# Side-chain swaps in a nanobody against a DUF3022 protein

The target is a DUF3022 domain-containing protein from Xanthomonadaceae, and the sequence here may be just one domain of it. The site consists mainly of beta strands and their connecting loops. Our binder is a 112-residue nanobody.

Target sequence: MAQLANIGSAYQEALKALGEQVARAYREECSEFTVAAGLIQGNTLIAITVTFNHTGAECWVPLDLGGQPWTDERRCQIEDDARRILGARLLVEHEVAALVATRMEEVLNGYR

Starting nanobody: EVQLVESGGGLVQAGGSLRLSCVASGITLSNLRLAWYRQPPGNERDWVATIRESLTNYADSVKGRFTVSRDNAKNTLYLQMNSLEPEDTATYYCWDRDNNIWGQGTLVTVSS

The predicted pose of the binder on its target:
């Protein structure tokens, strides 16, 4: 059914968008963060939120609840999925940044 | 004029408890993104907890010991602090993130 497929796609798009926000903010923050999900807007939207532990800087995305019940199990699953995706996203960011820094150092030092 | 006024700070022994209050006037807190921050003596202001409707989030250093809550009827934000440690000594501030309004702060001193 199109409605169910749209919910799954919207979920994946929300987590991807959150990952992009967090990757950008992490470059300045360089700190641990916490993930929390909960209802907002009169219990019609889910907010998936990342807060950096030192500054309290916040990244977040909405996700339409779509008339589905809000449960502790759903909250935990969303938070776990977000942590997993963010962890993978930031690991890739670190590896790419390290590779770029090494290449720039070689160029500046006159490597051929 | 919009004001946030913290109270409930004081001197407490390690292992003890305090409840901080932040009373708002000139705005309604119920749908705002609200936070507690603390500033240890001689240090920068650190994020403690955030509440947005039913969504709460905590810094790792206070998770399990502190609880943020809101009483909409009293237009008051609370921070329940349990199992206090000397490292919790700081001036605690409430913050309305949406309007960028800070309270004056309330001092908490935790003695060994």
């Amino acid at each position: 059914m199109a409605q169910l497929a749209n919910i799954g796609s919207a979920y994946q798009e929300a987590l991807k968008a959150l990952g992009e926000q967090v990757a950008r903010a992490y470059r300045e923050e360089c700190s641990e963060f916490t993930v929390a999900a909960g209802l907002i807007q009169g219990n019609t939207l889910i907010a998936i939120t990342v807060t950096f532990n030192h500054t309290g800087a916040e990244c977040w995305v909405p996700l339409d609840l779509g008339g589905q019940p809000w449960t502790d199990e759903r909250r935990c699953q969303i938070e776990d999925d977000a942590r997993r995706i963010l962890g993978a996203r930031l690991l890739v960011e670190h590896e790419v940044a390290a590779l770029v820094a090494t290449r720039m150092e070689e160029v500046l030092n006159g490597y051929r | 004029e919009v004001q946030l006024v913290e109270s409930g700070g004081g001197l407490v022994q390690a292992g003890g408890s305090l409840r901080l209050s932040c009373v708002a006037s000139g705005i309604t807190l119920s749908n705002l993104r609200l936070a507690w921050y603390r500033q240890p003596p001689g240090n920068e202001r650190d994020w403690v907890a955030t509440i947005r409707e039913s969504l709460t989030n905590y810094a790792d250093s206070v998770k399990g010991r502190f609880t943020v809550s809101r009483d909409n009827a009293k237009n008051t934000l609370y921070l329940q602090m349990n199992s206090l440690e000397p490292e919790d000594t700081a001036t605690y501030y409430c913050w309305d993130r949406d309007n960028n309004i800070w309270g004056q702060g309330t001092l908490v001193t935790v003695s060994s």

All structures and binding outcomes here are computed, with nothing measured. Residues are numbered sequentially along each chain, without an antibody numbering scheme. Each trial makes a swap in the nanobody and compares it with the parent, the best design so far.

## Trial 1: Glu53Tyr

Q: Is Glu53Tyr affinity-enhancing, affinity-reducing or affinity-neutral?

A: Strongly affinity-reducing, by prediction. In CDR2, Glu53 lies against target Ile40 and hydrogen-bonds to the backbone of Gln41 and Gly42. The tyrosine variant has no reliable pose, perhaps because a rigid ring cannot reproduce those bonds.

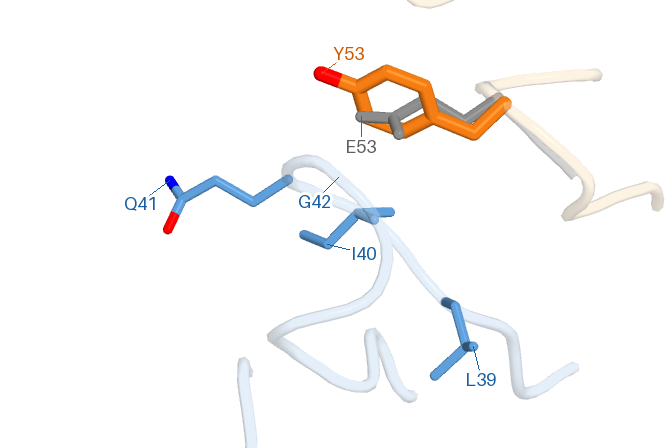
Glu53Tyr laid onto the parent's pose near target Ile40, Gln41 and Gly42, with the old side chain gray, the new one orange and target residues blue. Each close-up shows one of several predicted models, with close polar atoms joined by dashes; some don't hold up in repeat predictions, and the text doesn't count them.

## Trial 2: Thr50Arg

Q: How does Thr50Arg change affinity for the target?

A: It probably lowers it sharply. Thr50, in CDR2, only grazes target Glu58. Arginine might seem a natural partner for that acid, but the modelled complex becomes uncertain. There may be too little room for it.

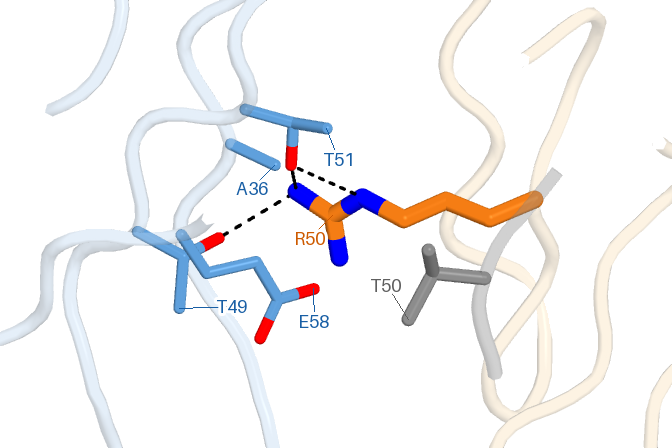
Thr50Arg with target Thr49, Thr51 and Glu58.

## Trial 3: Arg33Leu

Q: True or false: Arg33Leu would outperform the parent.

A: False, it is predicted to underperform badly. Arg33, in CDR1, forms a salt bridge with target Glu58. With leucine, the binder has no dependable placement, plausibly because a hydrocarbon side chain offers the carboxylate no polar partner.

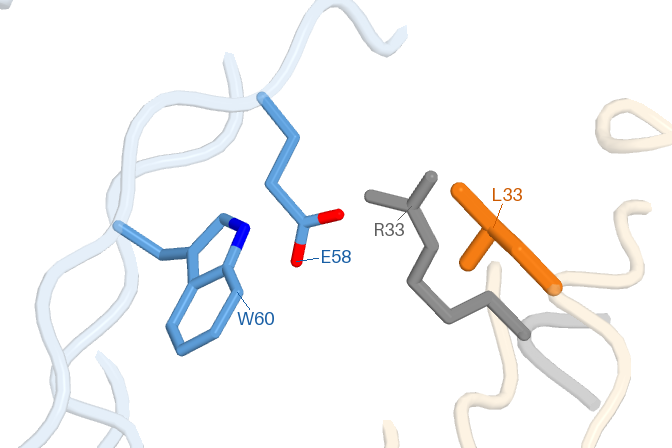
Arg33Leu with target Glu58 and Trp60.

## Trial 4: Asn57Phe

Q: Say we engineer in Asn57Phe. Gain, loss or no real change?

A: A large predicted loss. In CDR2, Asn57 hydrogen-bonds to target Thr34 and Thr51 and rests against Thr34 and Ala36. Phenylalanine leaves the pose unresolved, and its nonpolar ring is probably too bulky for this spot.

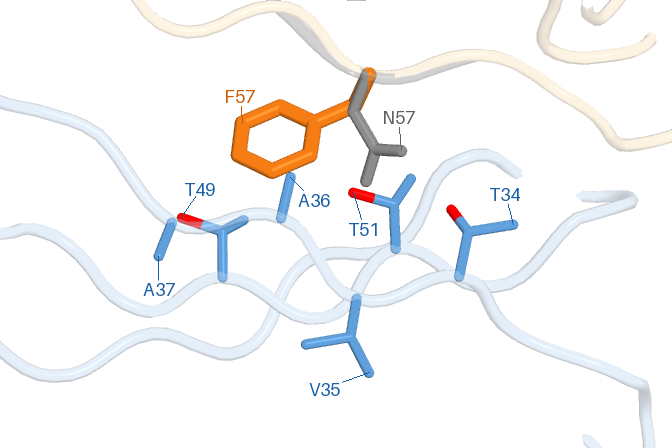
Asn57Phe laid onto the parent's pose near target Thr34, Ala36 and Thr51.

## Trial 5: Asn57Gly

Q: Is Asn57Gly positive, negative or null for affinity?

A: Negative, most likely, though less severely than phenylalanine. Again no trustworthy pose emerges. Glycine leaves no side chain facing the target's threonines, and it may also make CDR2 too flexible.

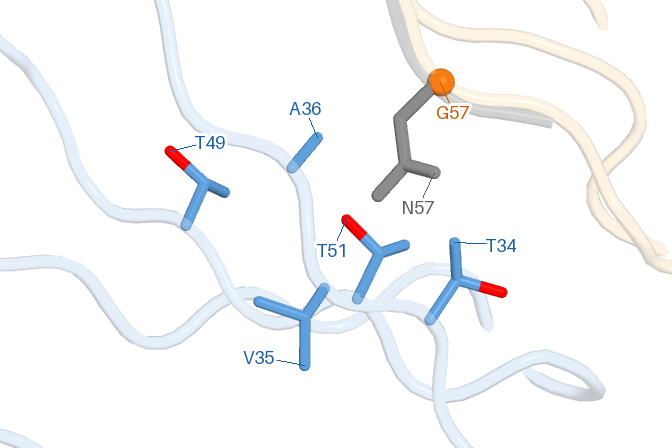
Asn57Gly with target Thr34, Ala36 and Thr51.

## Trial 6: Leu55Tyr

Q: Would you class Leu55Tyr as enhancing, reducing or neutral for affinity?

A: Reducing, by a wide predicted margin. Leu55, in CDR2, covers a patch of small target residues: Ala36, Ala37, Gly38 and Ala47. The tyrosine variant cannot be placed with confidence, suggesting that a long, flat side chain fits this patch poorly.

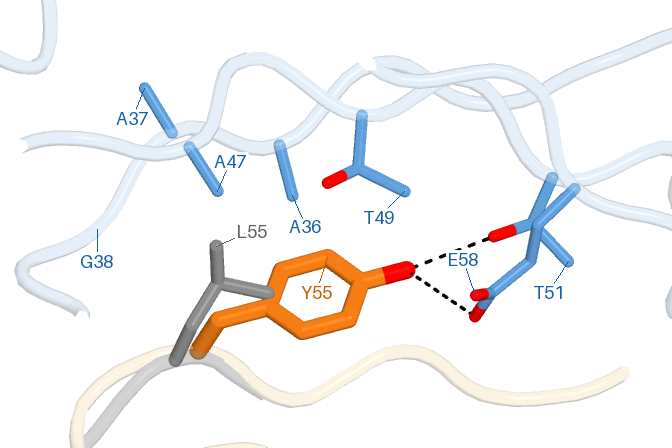
Leu55Tyr with target Ala36, Ala37, Gly38 and Ala47.

## Trial 7: Ala59Ile

Q: What does Ala59Ile do to affinity?

A: It probably raises it a great deal. Ala59, in CDR2, hardly reaches target Asn53, whereas isoleucine packs against it. An unfavorable approach between binder Asp60 and target Glu32 also disappears. Fuller packing and less repulsion could both contribute. The Ala59Ile design becomes the parent.

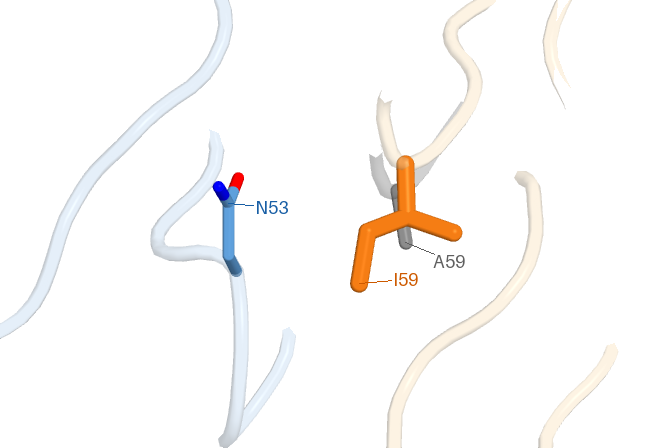
Ala59Ile with target Asn53.

## Trial 8: Leu55Trp

Q: True or false: Leu55Trp would bind better than the new parent.

A: False, it is expected to fall far short. Leu55 now contacts target Ala37, Gly38 and Ala47, but with tryptophan no clear binding mode is found. As with tyrosine, the aromatic bulk may hold the surfaces apart.

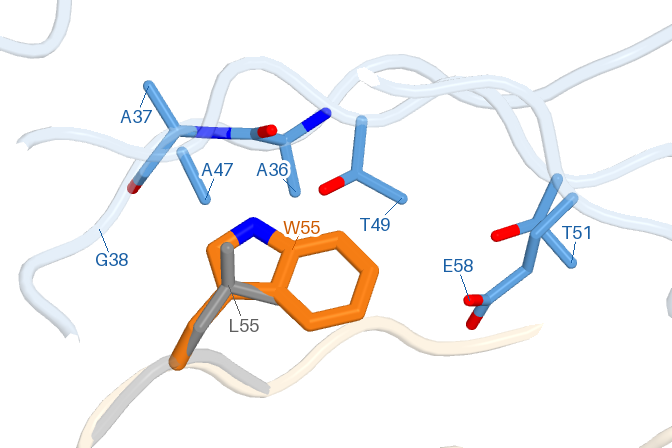
Leu55Trp laid onto the parent's pose near target Ala37, Gly38 and Ala47.

## Trial 9: Leu55Ala

Q: Suppose we make Leu55Ala. Does binding gain, lose or hold steady?

A: It loses heavily in the prediction, and the pose is again uncertain. Alanine is probably too short to cover target Ala37, Gly38 and Ala47. Such small residues supply little bulk, so the binder has to fill the space.

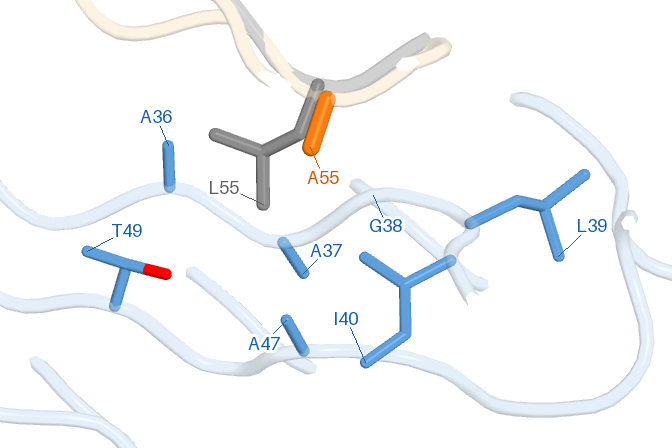
Leu55Ala with target Ala37, Gly38 and Ala47.

## Trial 10: Arg52Tyr

Q: How does Arg52Tyr rate for affinity: positive, negative or null?

A: Strongly negative, most likely. In CDR2, Arg52 lies against both Ile40 and Trp60 of the target, while tyrosine keeps only Ile40. Arginine's long chain and flat, charged tip suit a tryptophan ring, so losing that contact may explain the drop.

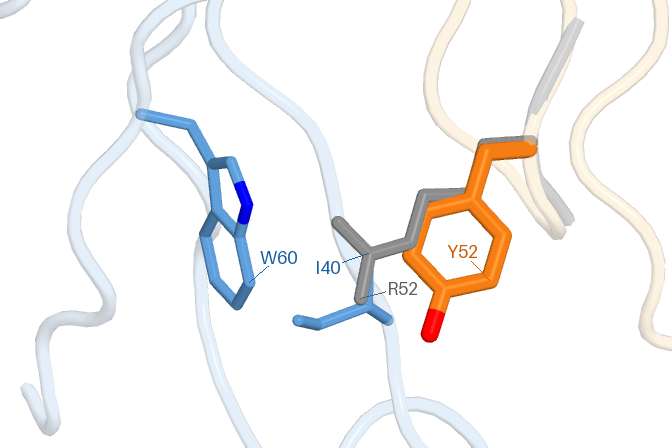
Arg52Tyr with target Ile40 and Trp60.

## Trial 11: Arg52Leu

Q: Does Arg52Leu count as affinity-enhancing, affinity-reducing or affinity-neutral?

A: Affinity-reducing, with a large computed drop. Leucine also keeps target Ile40 and loses Trp60. Binder Leu55 gains contact with target Thr49, but binder Glu53 loses its hydrogen bond to the target's Gly42 backbone. Hydrophobic contact with Ile40 alone appears insufficient.

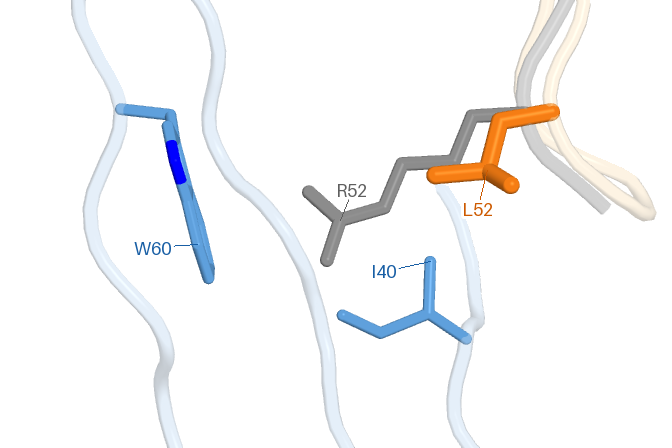
Arg52Leu with target Ile40 and Trp60.

## Trial 12: Leu55Met

Q: How does Leu55Met affect affinity?

A: It probably lowers it steeply. Methionine retains leucine's contacts with target Ala37, Gly38 and Ala47 and adds Thr49, so the contacts don't explain the result. Leucine's branched, less flexible shape may simply fit better.

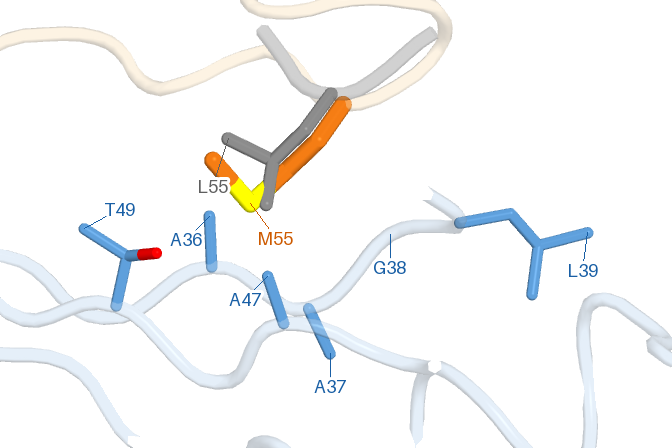
Leu55Met with target Ala37, Gly38, Ala47 and Thr49.

## Trial 13: Arg97Asn

Q: True or false: Arg97Asn would beat the parent at binding.

A: False, it is predicted to underperform. From CDR3, Arg97 hydrogen-bonds to the backbone of target Gly56 and leans on Glu58. Asparagine makes no lasting contact with the target, presumably because it lacks the reach.

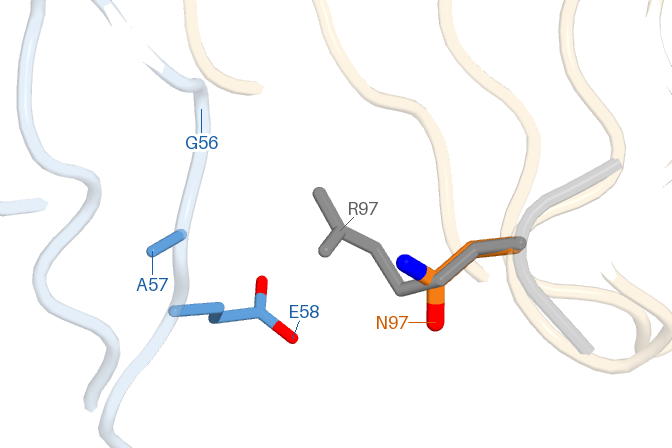
Arg97Asn with target Gly56 and Glu58.

## Trial 14: Asn57Ser

Q: Say we introduce Asn57Ser. Gain, loss or no real change?

A: A predicted gain. Serine gives up asparagine's hydrogen bonds to target Thr51 and the Thr34 backbone, and only brushes Thr34, Ala36 and Thr51. Meanwhile, binder Ser54 gains a backbone-to-backbone hydrogen bond with target Leu39. A small side chain may let CDR2 settle better without the looseness of glycine. The parent now carries Ala59Ile + Asn57Ser.

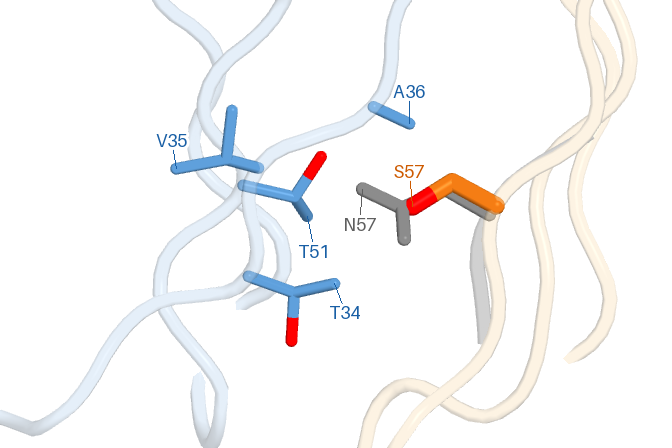
Asn57Ser with target Thr34, Ala36 and Thr51.

## Trial 15: Ile59Glu

Q: Would you rate Ile59Glu positive, negative or null for affinity?

A: Negative, most likely. Glutamate still packs against target Asn53, but binder Asp60 is again close to target Glu32. Binder Glu44 loses its hydrogen bond to target His54, and binder Ser54 loses its backbone pairing with target Leu39. The added charge may shift how the nanobody sits.

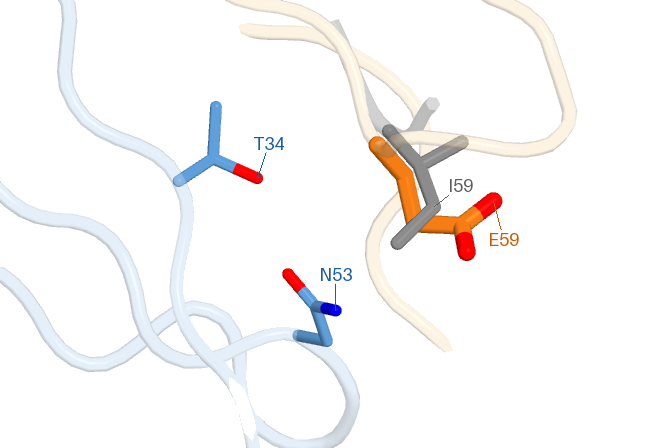
Ile59Glu with target Thr34 and Asn53.

## Trial 16: Arg33Asn

Q: Which describes Arg33Asn: affinity-enhancing, affinity-reducing or affinity-neutral?

A: Roughly affinity-neutral, by prediction. A hydrogen bond to target Glu58 replaces the salt bridge. Given leucine's result here, Glu58 seems to need a polar partner, though not necessarily a charged one. The parent keeps Arg33.

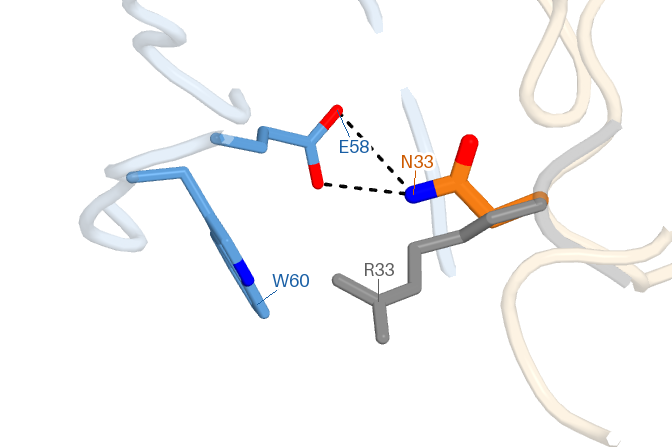
Arg33Asn with target Glu58 and Trp60.

## Trial 17: Asn31Gly

Q: How does Asn31Gly change affinity?

A: It probably leaves it about the same. Neither residue at this CDR1 position makes sustained contact with the target. Binder Glu44 loses its hydrogen bond to target His54, at little apparent cost. The parent keeps Asn31.

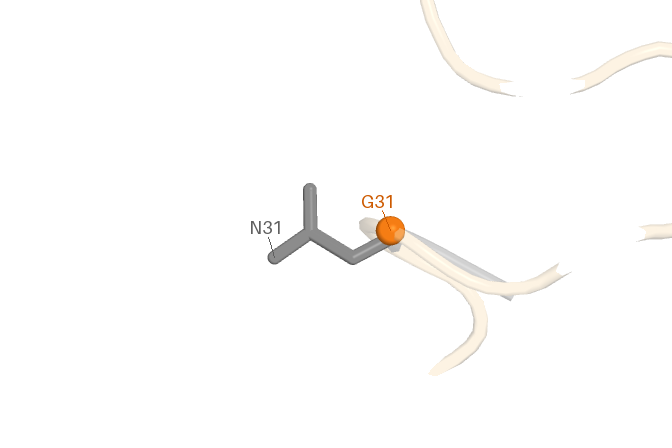
Asn31Gly, with no target residue close enough to be drawn.

## The resulting design

The best design overall is Ala59Ile + Asn57Ser. It is predicted to bind far better than the starting nanobody, and its interface is modelled with confidence.

Final nanobody: EVQLVESGGGLVQAGGSLRLSCVASGITLSNLRLAWYRQPPGNERDWVATIRESLTSYIDSVKGRFTVSRDNAKNTLYLQMNSLEPEDTATYYCWDRDNNIWGQGTLVTVSS

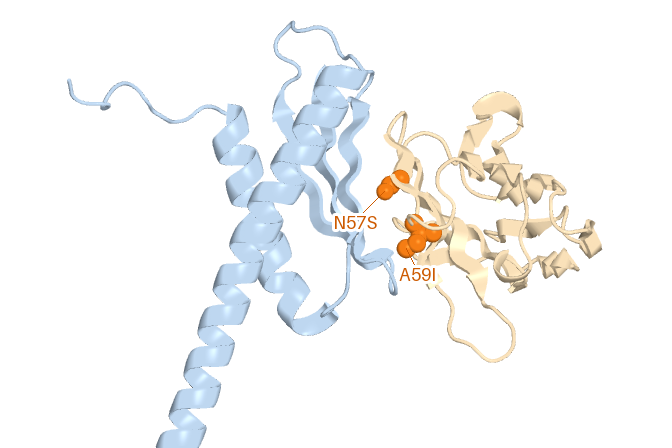
The final complex, with the target pale blue, the binder pale orange and the side chains at Asn57Ser and Ala59Ile as orange spheres.

## What this target wants

The predictions favor a closely fitted CDR2. That means arginine at 52 across target Ile40 and Trp60, glutamate at 53 for the target's Gln41 and Gly42 backbone, and leucine at 55 over the alanine and glycine patch. Binder position 57 does best with a small polar serine, and 59 with a branched, nonpolar isoleucine against target Asn53.

Around target Glu58, they favor a hydrogen-bond donor at binder position 33 and a long arginine at 97. The binder's framework also contributes: Tyr37 meets target Thr55, Glu44 and Asp46 bond to His54, and Trp47 spreads across Thr34, Thr51, Asn53 and Gly56. These framework positions are untested, as is binder Lys63, which sits near the like-charged target Arg83.

The predictions argue against the aromatics tried at binder positions 52, 53, 55 and 57, alanine or methionine at 55, and leucine at 33 or 52. They also disfavor arginine at 50, glycine at 57, glutamate at 59 and asparagine at 97. Fit appears to matter more than extra contacts, since Met55 touches more of the target and fares far worse, while Ser57 touches less and fares better.